A minibinder for a Lactobacillales replication-associated protein

The target is the replication-associated protein ORF2/G2P domain-containing protein from Lactobacillales.

Target sequence: MQNQANRYYSGDYQEVAIVPVEEEKQHRKKKTAKQHKTEYLTRPAQQLVNDRNTFRWMRVALQGNFGKGDYFLTLTFKAGELPPPKDIRKAKYFLSDVFLRGCRRKYQKLDQPFKYIWVLEYELDENGDYLKRAHFHIVINSVSGISRDDIEDCWARGRKNARKSLGRVHAKRLIPTEEGLLDLAKYLSKGQRWKKSAKIWNCSNNLERPKKQKRKKIFSFRQMEKMAMSNDLGYDLIASKYPNHHIQEIIFKHNEFKGWHLYIKMWRKSAMVERRNE

Starting binder sequence: MTEEEKKRMAELQKEYNELYNKLMAAFESVSDPDGGYTPEQEKEIDELEKKVRAVDEKEEELAQ

The two are predicted to dock like this:
């Protein structure tokens, strides 16, 4: 039995999970060669479910692509614009062809990338009528020269001089905590377990896509046990292995049969400086 | 930020989250099959939006 390290990352954010694995001794060298293989994290299902893979994808994508000063938006529909449940796909059309297209045009004029993750949420009763009205949650990057009002004005349709609002827009500037955007990731990734509920999502194709990489053994079982029992949870030893990263969080969990599991969240140190100057 | 400013930020973020959750519950509410809000719901939403915006502005000011 040996430890395997998995790295999950996007941009300047990474998580490292160091977990015990059982392998036959005659196959260990073959599996060591696979430790450096990089692959994309599995994209969440179109209808979000509350599971570890959805939360991990959302957490890594948000932390790696968004930060302080970016926007978290909520878009609602006014009377007459809310699509009936049978036509819920019209809500996605309004988002894509009105709001996102309007934003993209403004960002393109400044030669700036437009990044987004959105979630459509609604709930229906037994008759197929709204129990909770459909609305969007959206995270977008900010750029100099495009104001909060400019973005909010994109939730409208019609000609330039006769545009009609589709509904209300609430825009918040992101101010990450010491845990970054973890709470936002939880909020966006939490699926509905109700048969009539939907939490549907998509993202722009220009995100730094979440990746997984297998890593070589980083800590022995003995080291892991000593770290778990220490006052600093092995902070100094982790920092020595990752000298270019700021350690956000260290979590140890013990399994009765397999032993210690270690989960570390980290940021590349250069990203902390760059984000302050934007 | 100073430790005092960090404590103030955490208080503002907690207040924001409480008001935002109330605002989301109001947005999600249903009273009219045609997708409208009652005048009472519109008033509640307007008041909550003002409160949420005010806290958000305090957070932005403190973060500078």
């Amino acid at each position: 039995m040996q430890n395997q390290a998995n790295r999950y990352y996007s941009g300047d954010y990474q998580e490292v999970a160091i977990v015990p694995v059982e392998e036959e001794k005659q196959h260990r060298k073959k599996k060591t060669a696979k430790q450096h293989k990089t692959e994309y994290l599995t994209r969440p299902a179109q209808q979000l479910v509350n599971d570890r893979n959805t939360f991990r994808w959302m957490r890594v994508a948000l932390q790696g692509n968004f930060g302080k000063g970016d926007y978290f938006l909520t878009l609602t529909f006014k009377a007459g614009e809310l699509p009936p449940p049978k036509d819920i796909r019209k809500a996605k059309y309004f988002l894509s062809d009105v709001f996102l297209r309007g934003c993209r045009r403004k960002y393109q004029k400044l030669d700036q990338p437009f990044k987004y993750i959105w979630v459509l949420e609604y709930e229906l009763d037994e008759n197929g009528d709204y129990l909770k009205r459909a609305h969007f949650h959206i995270v977008i990057n900010s750029v100099s020269g495009i104001s909060r009002d400019d973005i909010e004005d994109c939730w409208a349709r019609g000609r330039k001089n006769a545009r009609k609002s589709l509904g209300r827009v609430h825009a918040k500037r992101l101010i990450p905590t010491e845990e970054g955007l973890l709470d936002l990731a939880k909020y966006l990734s939490k699926g509905q377990r109700w048969k009539k509920s939907a939490k549907i999502w998509n993202c722009s194709n220009n995100l730094e896509r979440p990746k997984k990489q297998k890593r070589k053994k980083i800590f022995s079982f003995r080291q892991m046990e000593k770290m778990a029992m220490s006052n600093d949870l092995g902070y100094d030893l982790i920092a020595s292995k990752y000298p270019n990263h700021h350690i956000q969080e260290i979590i140890f969990k013990h399994n009765e049969f397999k032993g210690w599991h270690l989960y570390i969240k980290m940021w590349r140190k250069s990203a902390m400086v760059e984000r302050r100057n934007e | 930020m100073t430790e005092e400013e960090k404590k103030r930020m955490a208080e503002l973020q907690k207040e924001y989250n409480e008001l935002y959750n109330k605002l989301m519950a109001a947005f999600e509410s249903v009273s009219d099959p045609d997708g409208g809000y009652t005048p009472e719901q519109e008033k509640e939403i307007d008041e909550l939006e003002k409160k949420v915006r005010a806290v958000d502005e305090k957070e932005e000011e403190l973060a500078q």

All structures and binding effects described here are computed, not measured.

Mutant 1 is Y20M+G35H. In the binder's first helix, Tyr20 lies against target Phe72, His170 and Tyr187 and hydrogen-bonds to Thr74 and His137. Gly35, in the binder's loop, makes a backbone hydrogen bond to target Arg133. The mutant is a poorer predicted binder than the starting design and is dropped. Met20 reaches only His170, while His35 keeps the backbone bond and adds contact with target Leu82. Losing the tyrosine's ring and hydroxyl is the likely cost, although the mutations are not tested separately.

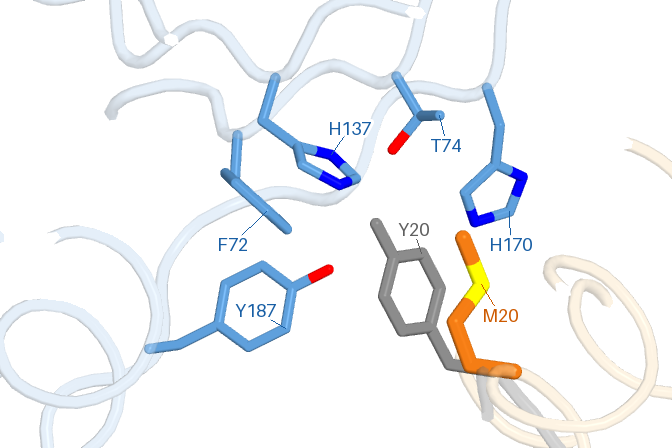
Y20M beside target Phe72, Thr74, His137, His170 and Tyr187, with the old side chain gray, the new one orange and target residues blue. Each close-up shows one of several predicted models, with close polar atoms joined by dashes; the description keeps to bonds found in a majority of the models.

Mutant 2 is D34Y+E60D. The binder's loop residue Asp34 grazes target Ala79 and Gly80, while Glu60, in its second helix, forms a salt bridge with target Arg148 and rests against Arg173. The predicted effect is negative, so the starting design stays. Tyr34 finds no lasting partner, and Asp60 keeps the salt bridge but loses Arg173. The shorter acid may give up useful packing that the new ring does not replace.

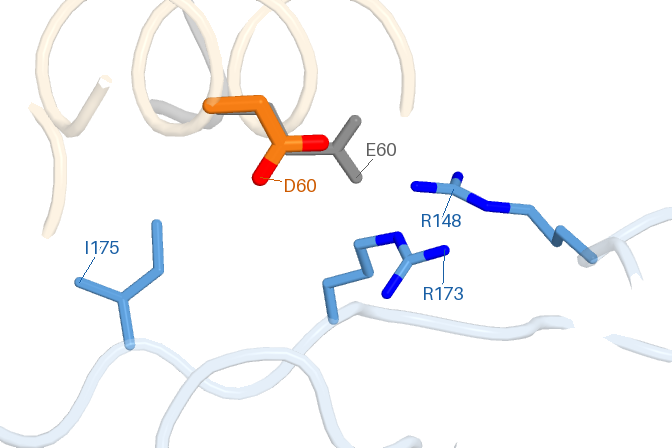
E60D with target Arg148, Arg173 and Ile175.

Mutant 3 is E49Q. Glu49, in the binder's second helix, forms a salt bridge with target Arg168. Predicted binding is essentially unchanged, and the mutant is not adopted. Gln49 hydrogen-bonds to Arg168 and to the backbone of target Val169, which plausibly makes up for the lost charge pair.

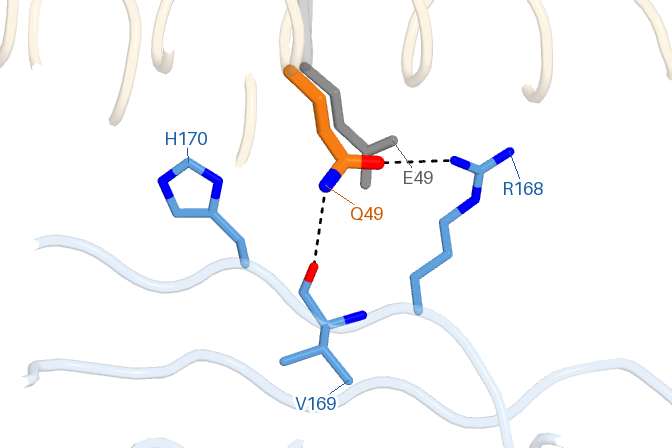
E49Q with target Arg168, Val169 and His170.

Mutant 4 is Y37F+R53L. In the binder's loop, Tyr37 leans on target Arg133 and hydrogen-bonds to it. Arg53, in the second helix, pairs with target Glu152 but sits near the like charge of Arg148. This mutant is inferior by the score and is set aside. Phe37 keeps the packing without the hydrogen bond, and Leu53 only brushes the target. Binder Met9 and Gln13 also lose hold of target Ile175. The missing polar contacts may outweigh any relief of repulsion, but neither mutation can be blamed alone.

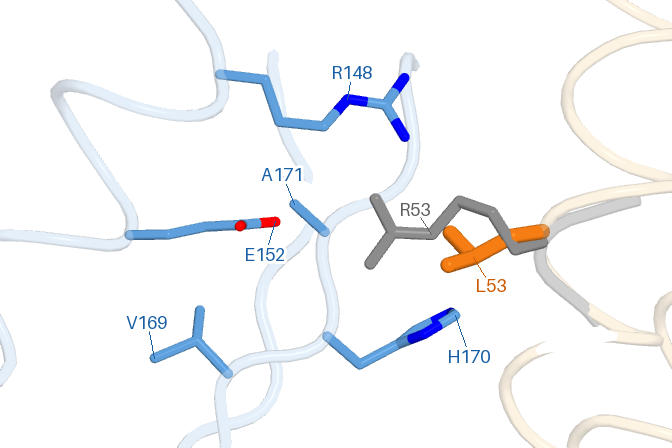
R53L with target Arg148, Glu152, His170 and Ala171.

Mutant 5 is Q13E+Y20S, both in the binder's first helix. Gln13 hydrogen-bonds to the backbone of target Ile175, and Tyr20 occupies the site lined by target Phe72, His170 and Tyr187. The mutant is expected to be a far weaker binder than the starting design, which stays. No reliable bound arrangement emerges, so new contacts cannot be assigned. Serine is probably too small to replace the ring, and a charged glutamate cannot donate a hydrogen bond as glutamine can. Either could contribute.

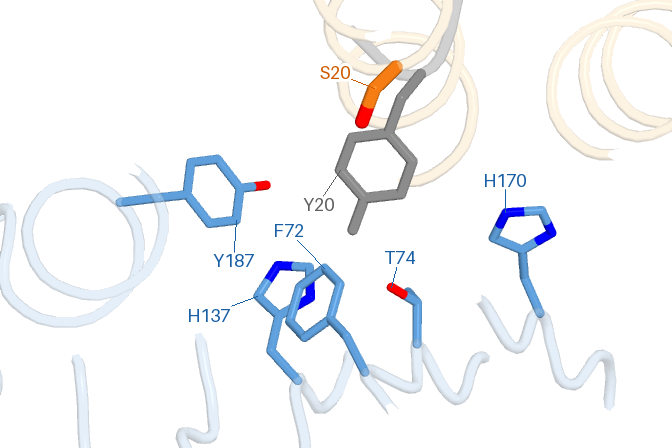
Y20S with target Phe72, Thr74, His137, His170 and Tyr187.

Mutant 6 is E28L+Y37W. Glu28 ends the binder's first helix near the like charge of target Glu121, touching Lys132 and His135 and bonding backbone to backbone with Arg133. Binder Tyr37 also holds that arginine. The result is a poorer predicted binder, and neither mutation is kept. Leu28 retains only His135, while Trp37 lies against target Lys78 and Arg168 instead. Both positions let go of Arg133, which may explain the decline.

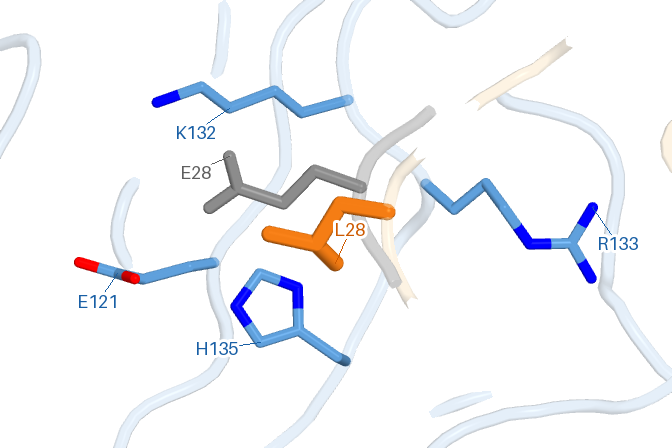
E28L with target Glu121, Lys132, Arg133 and His135.

Mutant 7 is E49Q+D56N. Along the binder's second helix, Glu49 pairs with target Arg168, and Asp56 forms salt bridges with target Arg148 and Lys172. The pair is superior by the score and becomes the best design so far. Gln49 bonds as in mutant 3. Asn56 gives up its salt bridges, stays against Lys172 and gains a hydrogen bond to the backbone of target Arg173. Because E49Q alone makes little difference, D56N probably supplies the gain, by itself or together with Gln49. A well-placed backbone bond may be worth more here than charge pairing.

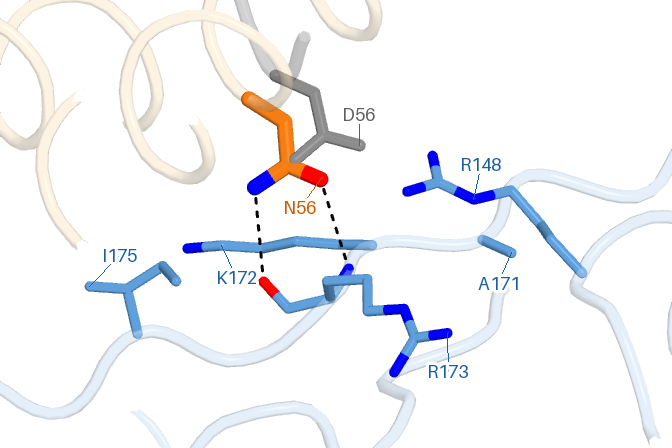
D56N with target Arg148, Lys172 and Arg173.

Mutant 8 is A63L. Near the end of the binder's second helix, Ala63 touches target Ile175 and makes a backbone hydrogen bond to Lys68. Against the new best design so far, the predicted effect is negative, and alanine stays. Leu63 touches both target residues but loses the hydrogen bond, suggesting that its bulk keeps the backbone from approaching closely.

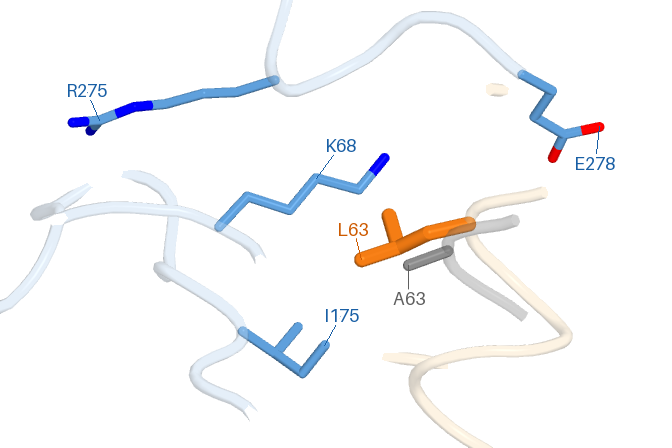
A63L with target Lys68, Ile175, Arg275 and Glu278.

Mutant 9 is E57D. Glu57, in the binder's second helix, has no persistent contact with the target. The mutant is about level by the score and is not carried forward. Asp57 forms a salt bridge with target Arg148, and binder Arg53 gains one with target Asp149. These added contacts bring no evident benefit, perhaps because pairing charges also costs them some hydration.

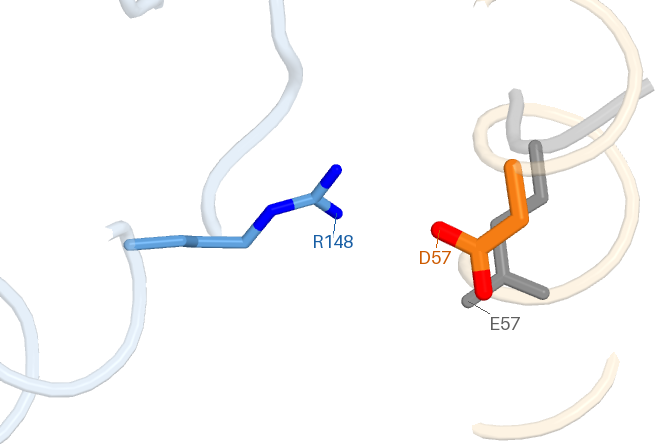
E57D with target Arg148.

Mutant 10 is E42R. Glu42, early in the binder's second helix, forms a salt bridge with target Arg168. The predicted effect is neutral, and glutamate is retained. However, the binder is modelled in a different pose, with Arg42 against target Leu233. The result therefore does not show that the original interface tolerates this charge reversal.

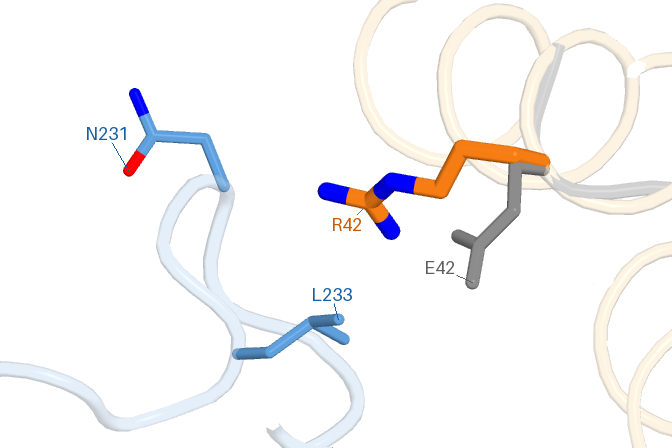
E42R with target Asn231 and Leu233, the old binder superimposed on the new pose.

Mutant 11 is F27L+E28T+Y37F. Phe27, in the binder's first helix, lies against target Thr74, Thr76 and Arg168. Binder Glu28 touches target Lys132 and His135 near Glu121, and both it and binder Tyr37 hydrogen-bond to target Arg133. This mutant is expected to be a stronger binder, and all three mutations are kept. Leu27 touches only Thr76, and Phe37 still rests on Arg133. Unlike the earlier Leu28, Thr28 preserves the packing and backbone bond while removing the charge. Binder Met24 also gains contact with target His135 and His137. Relief of repulsion from Glu121 is a plausible reason, but no single mutation can be credited.

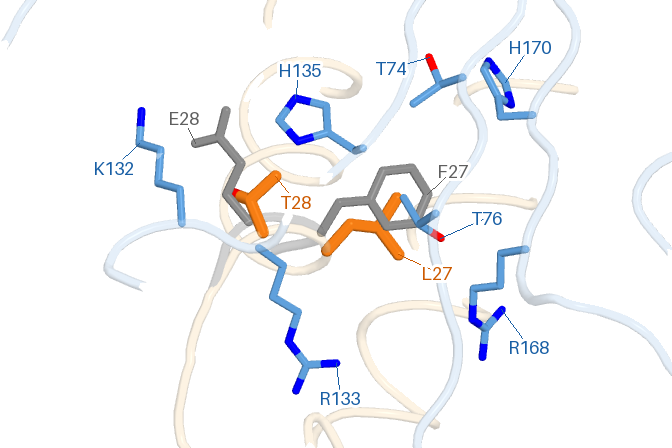
F27L+E28T with target Thr74, Thr76, Lys132, Arg133, His135 and Arg168.

Mutant 12 is V52L. Val52, in the binder's second helix, sits against target His170. The mutation gives a better predicted binder, which becomes the best design so far. Leu52 keeps that contact, binder Leu23 and Gln49 now touch the same histidine, and Gln49 also hydrogen-bonds to it. The larger nonpolar side chain appears to tighten the fit around the ring, even though binder Arg53 loses its salt bridge with target Glu152.

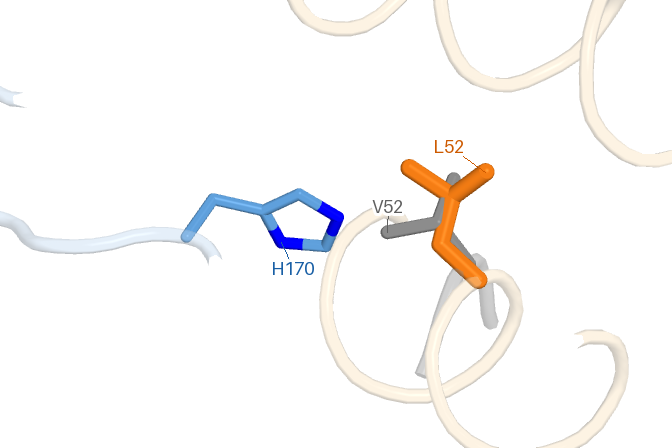
V52L with target His170.

Mutant 13 is L52R, replacing the binder leucine just placed against target His170. The predicted effect is strongly negative, so leucine stays. Arg52 touches His170 and hydrogen-bonds to it, but binder Tyr16 loses its own bond to that histidine, and binder Gln49 loses its bond to target Arg168. A long, positive side chain probably disturbs this network and is poorly suited to a surface already rich in basic residues.

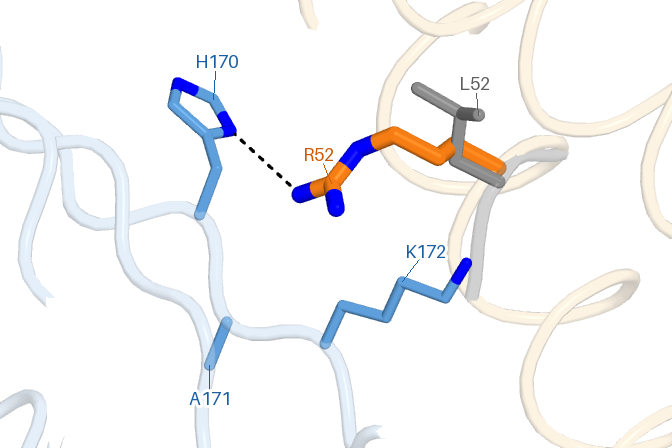
L52R with target His170, Ala171 and Lys172.

Mutant 14 is I45S+E60K, both in the binder's second helix. Ile45 lies along target Arg168, and Glu60 at this stage rests against target Arg173. The mutant is inferior by the score to the best design so far and is discarded. Ser45 scarcely reaches Arg168, while Lys60 keeps its contact but puts a positive charge beside Arg173. Lost packing and added repulsion may both contribute.

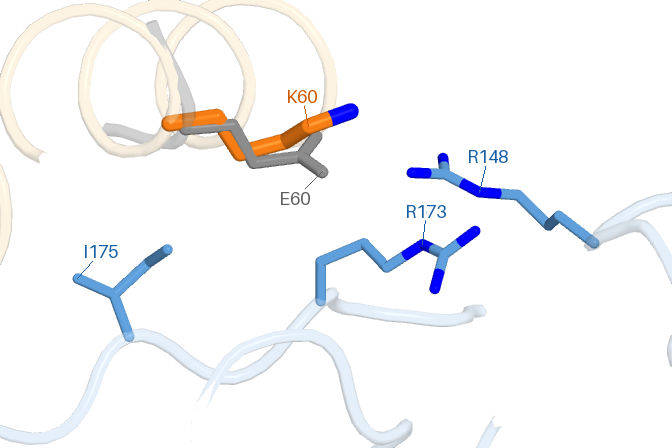
E60K with target Arg148, Arg173 and Ile175.

The best design overall is mutant 12, which carries F27L+E28T+Y37F+E49Q+V52L+D56N. It is a far better predicted binder than the starting design, and its interface is modelled with confidence.

Final binder sequence: MTEEEKKRMAELQKEYNELYNKLMAALTSVSDPDGGFTPEQEKEIDELQKKLRAVNEKEEELAQ

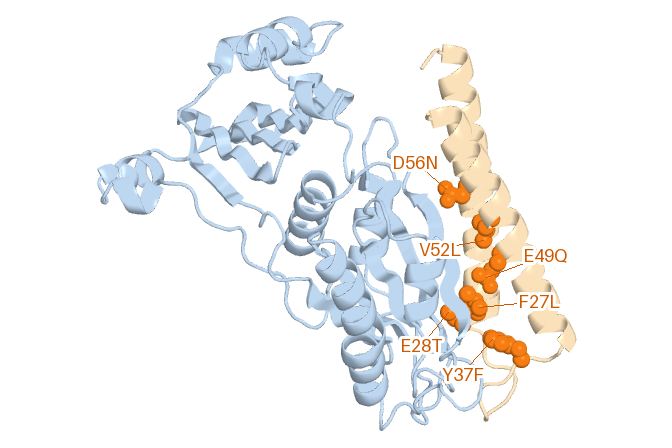
The final complex, with the target pale blue, the binder pale orange and the side chains that differ from the start as orange spheres.

The predictions favor a binder that surrounds target His170 with aromatic, nonpolar and neutral polar groups. Binder Tyr16, Tyr20, Leu23, Gln49 and Leu52 do this together, with Tyr20 also reaching target Phe72, Thr74, His137 and Tyr187. Both mutants that replace Tyr20 fare worse, though each carries another mutation. At position 52, leucine is preferred to valine, and arginine is strongly disfavored.

Around target Arg133, the predictions favor preserving backbone hydrogen bonds from the end of the binder's first helix and its loop, as the combination of Leu27, Thr28 and Phe37 does. Along the second helix, a basic target surface does not call for an acid at every position. Binder Glu42 and Asp46 still pair with target Arg168, but the amides Gln49 and Asn56, which bond to the target's backbone, are together preferred to the original acids. The models argue against leucine's bulk at binder position 63 and, less certainly, against shrinking binder Ile45 or placing a positive charge at position 60.